Designing a minibinder against MarR

The target is the multiple antibiotic resistance protein MarR from Planctomycetes bacterium Poly30.

Target sequence: MALKYDFQSSPSFWIGLTNHLLERAMNRKLAPTGITLRQVQVLATLSLFGERSQVDLSEDLRVEPSTVVRVLDRMERDGWVERHPAPDDRRKKLIRTTDKVKPTWNKIINLGEEVRDLATAGFSEEELETLKSLLGRIQENLDAVEQDDA

Starting binder sequence: SFFRRLMNLLEEAAKKNGISSKIVDFIGFILSLAYSAFSRALSSPEDEQEFLQKFRKILEEAPNMSDEELEEKIRELFRSAR

Co-folded model of the target and the binder:
């Protein structure tokens, strides 16, 4: 397929690439901890909402059920989560975090801050504010489109 | 949007009430990672409005709480959104 799209004129391309590179940088920082960014997303969801079923997590993360099963199997093997029967339905398994998570969580947050600082190294305060402002304006325009689609 | 209003409340409270930057970073980081789940939990404008009002109230009380107490209050609020 020949590419005829002018990628340099499209903010969407650069935003997507930037997000991909940020995620890759985060996974590299997380590697010594033995956890991936996807697994951190599972932990964040459980931390925020408490115990969730595998079906809930599949829907929460917008990930195929078979993928969630494999992610949770690995996380359980590595001691991050455990499965328990639900009190109101013994056939339903709920996922919860283990005690390993809380002492590791602050380290994960600090690694996220390191990625942020690396990504914007050398930016002035004015440049950071301009970037946040421009991204905010894009978000406002996109919100307006959603309201108009009625 | 709801998330912009939520983050604006957090930023304002951090400046006005002296909330720990670690708590601000924690909440922001958690929301960025769990956005889909949280969007799913609040399904109506009324639910969003009620959540924002409760969140503001917790943040106004923040100067009278330890970081641990504040974090727990925020977790309780998020869990109740289900």

All structures and effects described here come from a prediction model and may differ from real binding.

Predicted binding strength for the variant combining D25S, F29R, A34F and R75K is far lower than for its parent, the starting design. In the parent, binder Asp25 forms a salt bridge with target Arg116, Phe29 packs against target Ile108 and Ile109, Ala34 sits against target Ala44, and Arg75 hydrogen-bonds to target Ser47. The variant cannot be placed reliably, so its contacts are unknown. A charge on a hydrophobic patch and a ring in a tight space are both plausible liabilities, but four simultaneous swaps cannot be judged separately.

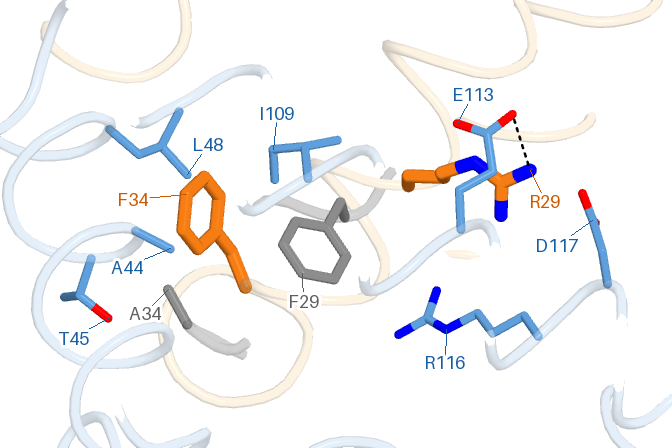
F29R and A34F near target Ala44, Ile109 and Glu113, with old side chains in gray, new ones in orange and target residues in blue. Only one of the repeated predictions is pictured each time, with dashes for its possible hydrogen bonds; a bond that most other predictions lack is treated as absent in the text.

By the model's reckoning, the R4E and L33G variant is a weaker binder than the parent. Binder Arg4 only grazes target Gly136, Gln139 and Glu140, while Leu33, in the binder's second helix, packs against target Gln41 and Ala44. Again there is no trustworthy pose. Glycine removes the packing side chain and tends to loosen a helix, and glutamate might be repelled by Glu140, so either could contribute.

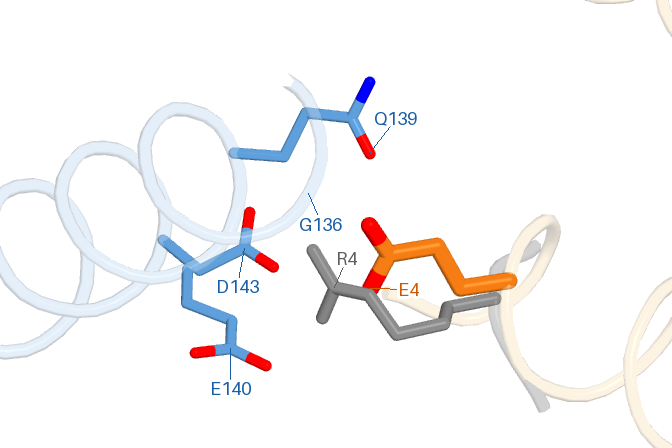
R4E near target Gly136, Gln139 and Glu140, with the variant laid onto the parent's pose.

Evaluated together, S1H and A37I are predicted to hurt binding. Binder Ser1 just brushes target Asp143, whereas Ala37 lies against target Phe49 and Asp60. A branched isoleucine may not fit where a methyl group does, though the variant's position is too uncertain to confirm this. The starting design remains the parent.

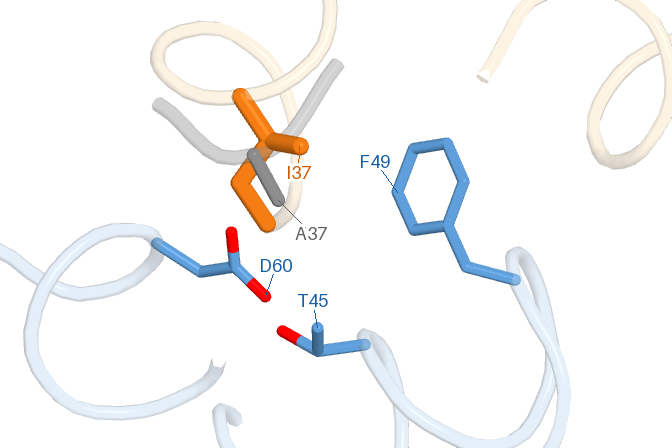
A37I beside target Thr45, Phe49 and Asp60.

For the single swap D25R, the computed verdict is stabilizing for binding. Binder Asp25, in the second helix, pairs with target Arg116 but also sits near the like charge of target Glu113. Arginine gives up the first pairing and turns that repulsion into a salt bridge, while hydrogen-bonding to target Asn110 and packing against Ile109. Its long chain and positive tip appear to suit this mixed surface, showing that an existing salt bridge need not be the best available. This variant becomes the parent.

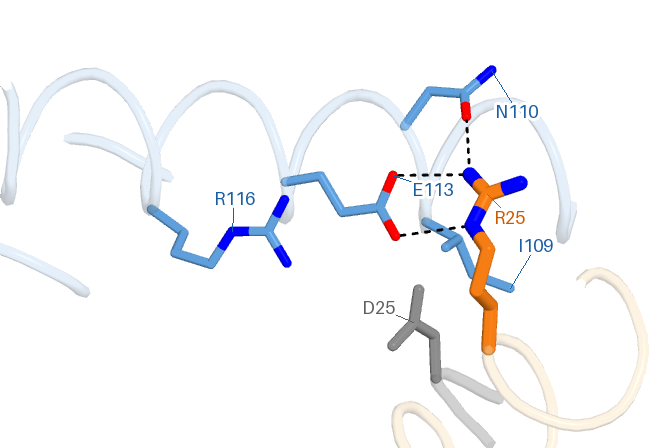
D25R among target Ile109, Asn110, Glu113 and Arg116.

The R4M and L33M variant is expected to bind much more strongly. In the binder's first helix, Met4 trades arginine's salt bridge with target Glu140 for packing against Lys132, keeping the contact with Gly136. Met33 retains leucine's contacts with target Gln41 and Ala44 and also reaches Leu37 and Val40. Elsewhere, binder Phe29 gains target Val40, and Ser1 hydrogen-bonds to target Gln139. Flexible, unbranched methionine may follow these surfaces more closely, although the gain cannot be divided between the swaps. Both pass into the new parent.

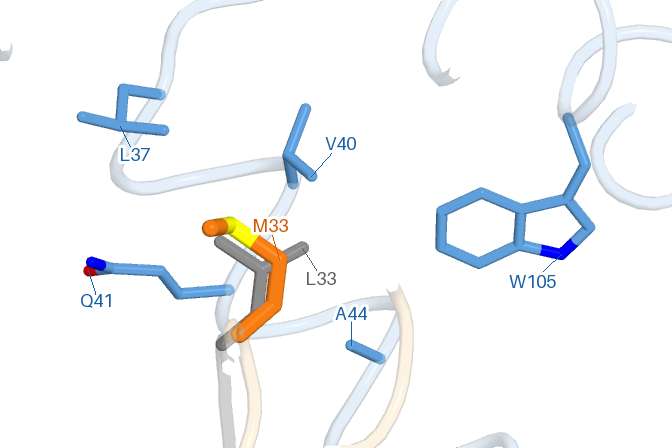
L33M among target Leu37, Val40, Gln41 and Ala44.

With that parent as the baseline, F29L, L31A, I74V and R82K together lower predicted affinity sharply. Binder Leu29 still meets target Trp105, Ile108 and Ile109 but misses Val40. Ala31 hardly reaches target Leu48, which leucine packed against, and Val74 loses a faint contact with the same residue. Lys82 drops arginine's contacts with target Phe49 and Asp60, and binder Ala34 and Phe78 also lose packing. Shrinking several hydrophobic side chains at once probably leaves the interface underfilled.

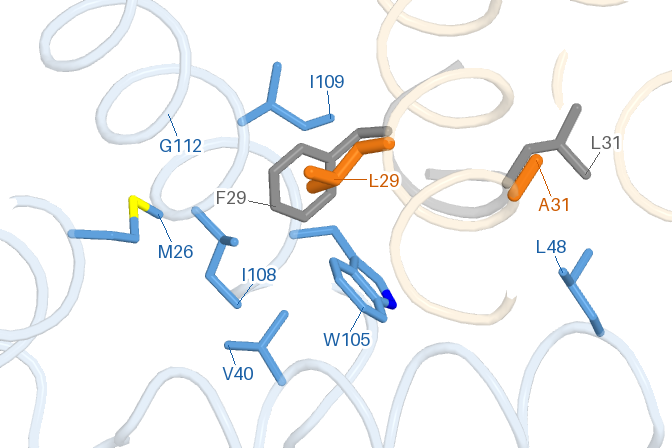
F29L and L31A with target Val40, Leu48, Trp105, Ile108 and Ile109.

Modelled binding strength for R82K alone is about level with the parent. At the binder's C-terminus, lysine does what arginine does: it rests on target Phe49 and pairs with Asp60, close to the like charge of Arg52. This swap by itself therefore does not account for the previous variant's loss. The parent keeps Arg82.

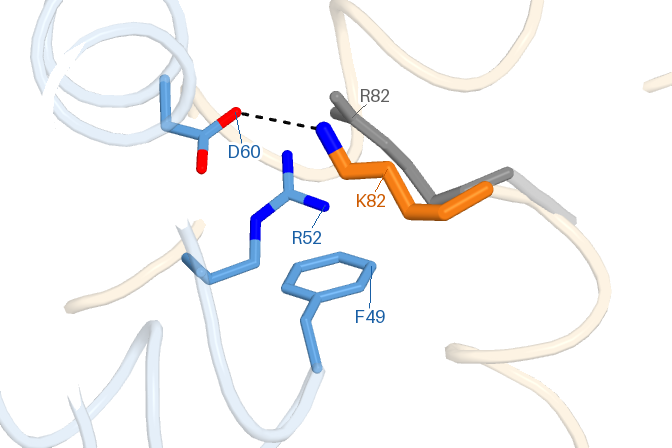
R82K beside target Phe49, Arg52 and Asp60.

The model rates the S1Q, E11H, I30M and R75E variant a weaker binder than the parent. Binder Gln1 exchanges serine's hold on target Gln139 for a backbone hydrogen bond to Asp143. His11 loses glutamate's salt bridge with target Lys132, and Glu75 loses arginine's hydrogen bond to the backbone of target Ser47. Met30 packs against target Ala44, Leu48 and Trp105 just as isoleucine does. With binder Met4 and Ser36 also shedding contacts, the cost may be spread over several sites.

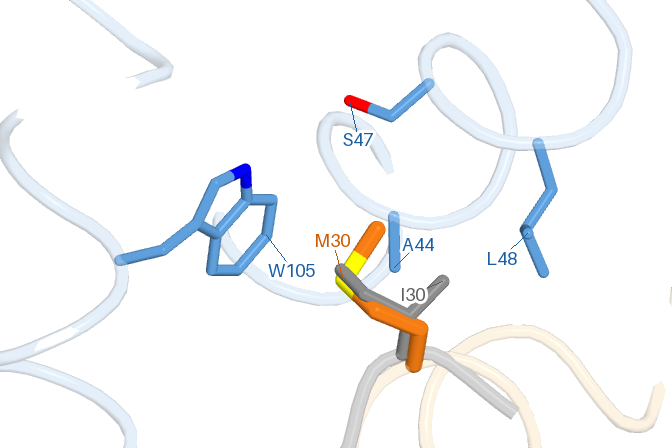
I30M among target Ala44, Leu48 and Trp105.

Tested as a pair, R25L and F26L hurt binding in the prediction. Binder Leu25 cannot make arginine's hydrogen bond to target Asn110 or its salt bridge with Glu113, and only skims the surface. Leu26 keeps phenylalanine's partners, target Trp105 and Ile109. The lost polar contacts are the likelier cause, in keeping with D25R, though the smaller side chain at 26 may also matter.

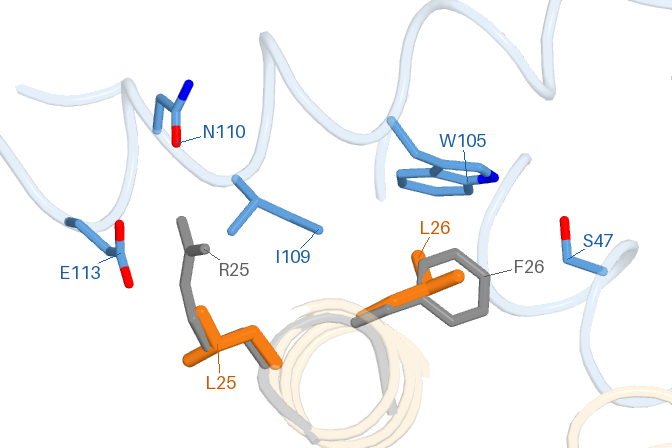
R25L and F26L near target Trp105, Ile109, Asn110 and Glu113.

For A34D with R79W, the computed verdict is strongly destabilizing for binding. Binder Asp34 leaves alanine's partner, target Ala44, and hydrogen-bonds to Thr45. In the binder's fourth helix, Trp79 keeps arginine's contact with target Phe49 and adds Gly50. Meanwhile, binder Ser36 and Ala37 lose their hydrogen bonds to the backbone of target Asp60, and Ala37 comes off Phe49. A larger, charged residue at 34 may push the second helix out of place, so new contacts are not necessarily a net gain.

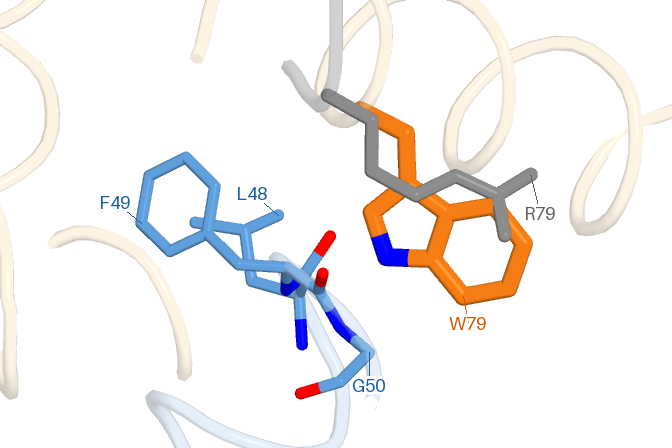
R79W beside target Leu48, Phe49 and Gly50.

The E68D variant is predicted to bind about as strongly as the parent. Binder Glu68, in the fourth helix, has no lasting contact with the target, and aspartate merely grazes target Lys102. Keeping the charge at such a peripheral site seems to change little, and the parent stands.

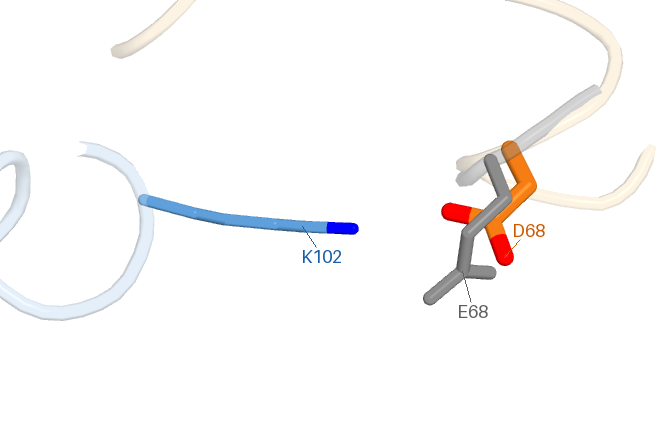
E68D near target Lys102.

Relative to the parent, M33W greatly lowers predicted affinity. Binder Met33 fits against target Leu37, Val40, Gln41 and Ala44, but tryptophan retains only Leu37. Because this swap is made alone, the loss belongs to position 33. The rigid double ring is probably too bulky for a site that accommodates leucine and methionine.

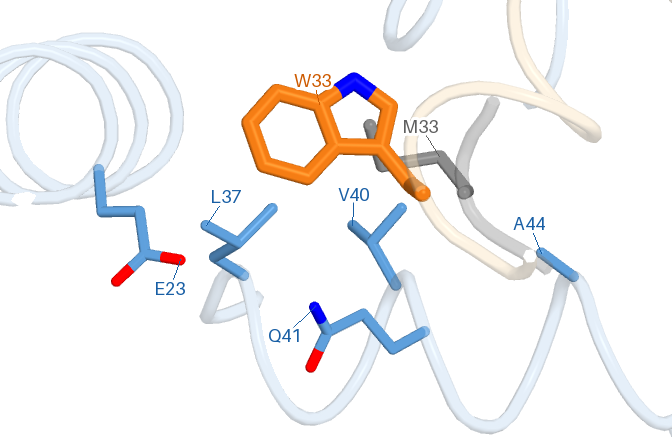
M33W with target Leu37, Val40, Gln41 and Ala44.

Predicted binding strength for the I74A and F78W variant falls far below the parent's. In the binder's fourth helix, Ala74 loses isoleucine's light touch on target Leu48, and Trp78 keeps Leu48 but loses phenylalanine's contact with Phe49. Binder Ser1, Ala34 and Phe38 pick up contacts, while Met33 comes away from target Gln41. These scattered changes suggest a shifted fit, which either swap could cause.

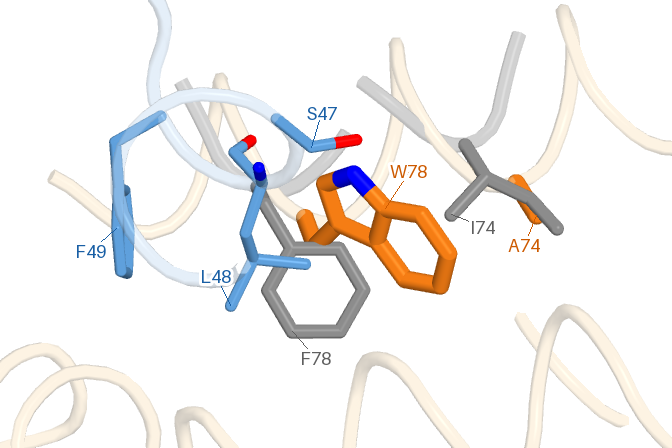
F78W and I74A near target Ser47, Leu48 and Phe49.

By the model's estimate, the M7F, F38V, E68D and R75K variant is a stronger binder than the parent. Binder position 7 has no steady target contact before or after, and Asp68 again only grazes target Lys102. Lys75 gives up arginine's hydrogen bond to the backbone of target Ser47. Val38 stays on target Phe49, which binder Ala41 now also reaches, while Met33 loses target Ala44. A smaller residue at 38 may let the helix settle closer to Phe49, but the contacts do not clearly explain the gain. All four swaps enter the new parent.

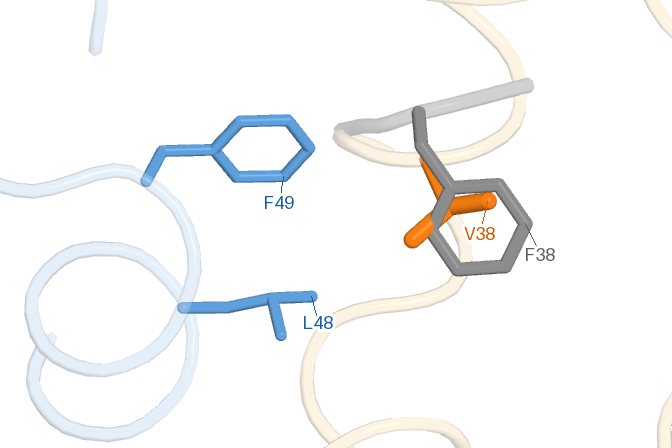
F38V beside target Leu48 and Phe49.

Assessed together, K75E and R82D neither help nor hurt predicted binding appreciably. Binder position 75 skims target Ser47 and Leu48 with either charge. Arg82 has no stable contact in this parent, whereas Asp82 rests on target Phe49 and forms a salt bridge with Arg52. However, binder Arg79 loses its hydrogen bonds to the backbone of target Ser47 and Leu48. The gains and losses may cancel, and neither swap is kept.

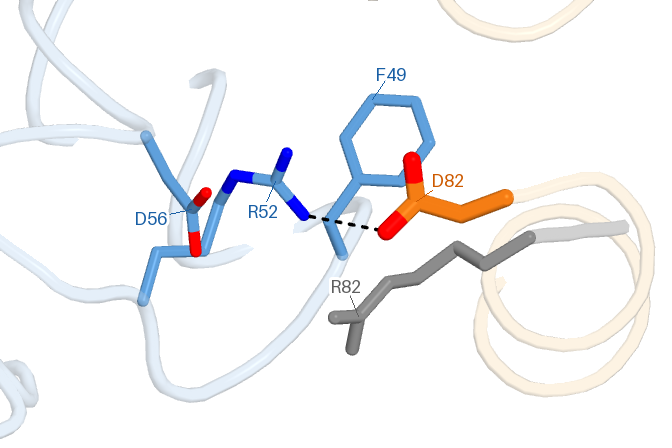
R82D near target Phe49, Arg52 and Asp56.

For N8R, the computed verdict is roughly neutral. Binder Asn8, in the first helix, hydrogen-bonds to target Lys132, while arginine, which shares lysine's charge, makes no persistent contact. That hydrogen bond appears dispensable, perhaps because water can readily replace it. The parent keeps Asn8.

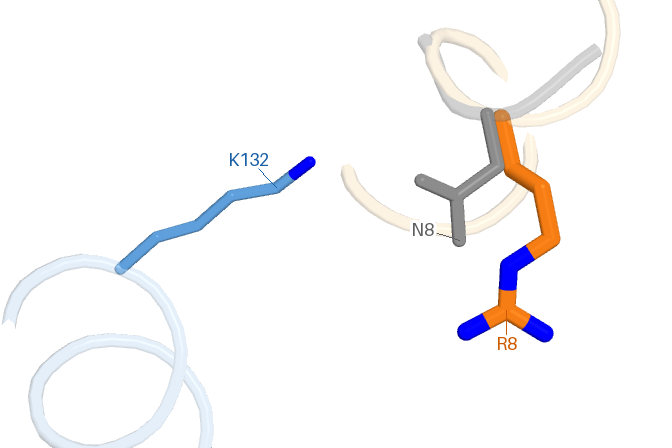
N8R near target Lys132.

The L31R and R40L variant is expected to bind much less strongly. Binder Arg31 abandons leucine's packing against target Leu48. Leu40 loses arginine's salt bridges with target Glu59 and Asp60 and hardly reaches either, and binder Ser36 loses its hydrogen bond to the Asp60 backbone. Relief from the like charge of target Arg52, and new packing of binder Arg25 on target Glu113, apparently do not compensate. Each swap looks mismatched, one putting charge by a hydrophobic residue and the other putting a hydrocarbon by an acidic patch, but their shares are unknown.

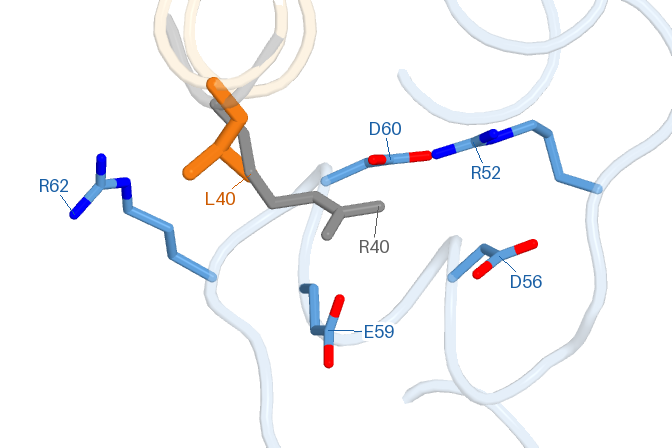
R40L near target Arg52, Glu59 and Asp60.

Against the parent, S43P with R56K keeps predicted affinity near baseline. Binder position 43 lies in a loop and position 56 in the third helix, and neither engages the target steadily before or after. That probably explains the tolerance, and the parent is unchanged.

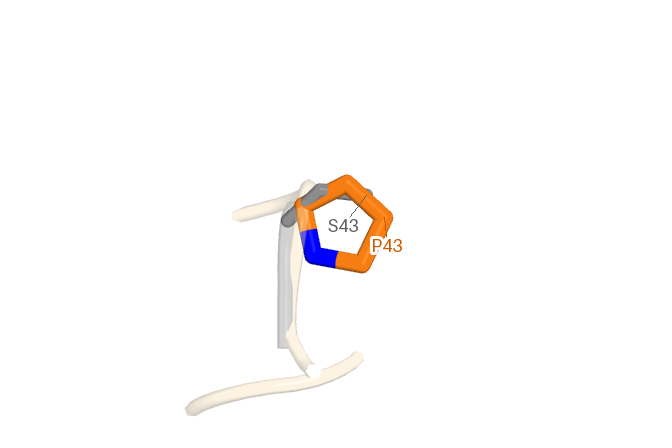
S43P, with no target residue close enough to be drawn.

The best design overall carries R4M, M7F, D25R, L33M, F38V, E68D and R75K. It has a confidently modelled interface and is predicted to bind far better than the starting design.

Final binder sequence: SFFMRLFNLLEEAAKKNGISSKIVRFIGFILSMAYSAVSRALSSPEDEQEFLQKFRKILEEAPNMSDDELEEKIKELFRSAR

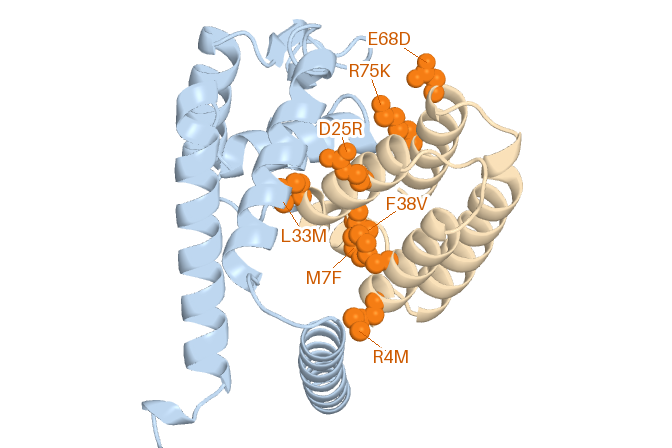
The final complex, with the target in pale blue, the binder in pale orange and side chains that differ from the start as orange spheres.

The predictions favor a binder whose second helix lays closely fitting hydrophobic side chains along the target. Phe26, Phe29 and Ile30 cover the patch around target Trp105, Ile108 and Ile109, and flexible Met33 reaches target Leu37, Val40 and Gln41. Small residues seem to suit binder positions 34 and 37. Target Leu48 and Phe49 are covered by binder Leu31, Val38, Ala41 and Phe78, with support from Arg79.

Around this core, the predictions favor arginine at binder position 25, facing target Asn110 and Glu113, and keeping Arg40 against target Glu59 and Asp60. In the first helix, Met4 and Glu11 meet target Lys132. Binder positions 8, 43, 56, 68, 75 and 82 tolerate at least some change.

The clearest thing to avoid is tryptophan at binder position 33. The evidence from combined swaps is less certain, but it argues against enlarging 34, 37 or 78, shrinking 29, 31 or 74, placing charge on the hydrophobic face, and replacing the arginines at 25 and 40 with leucine.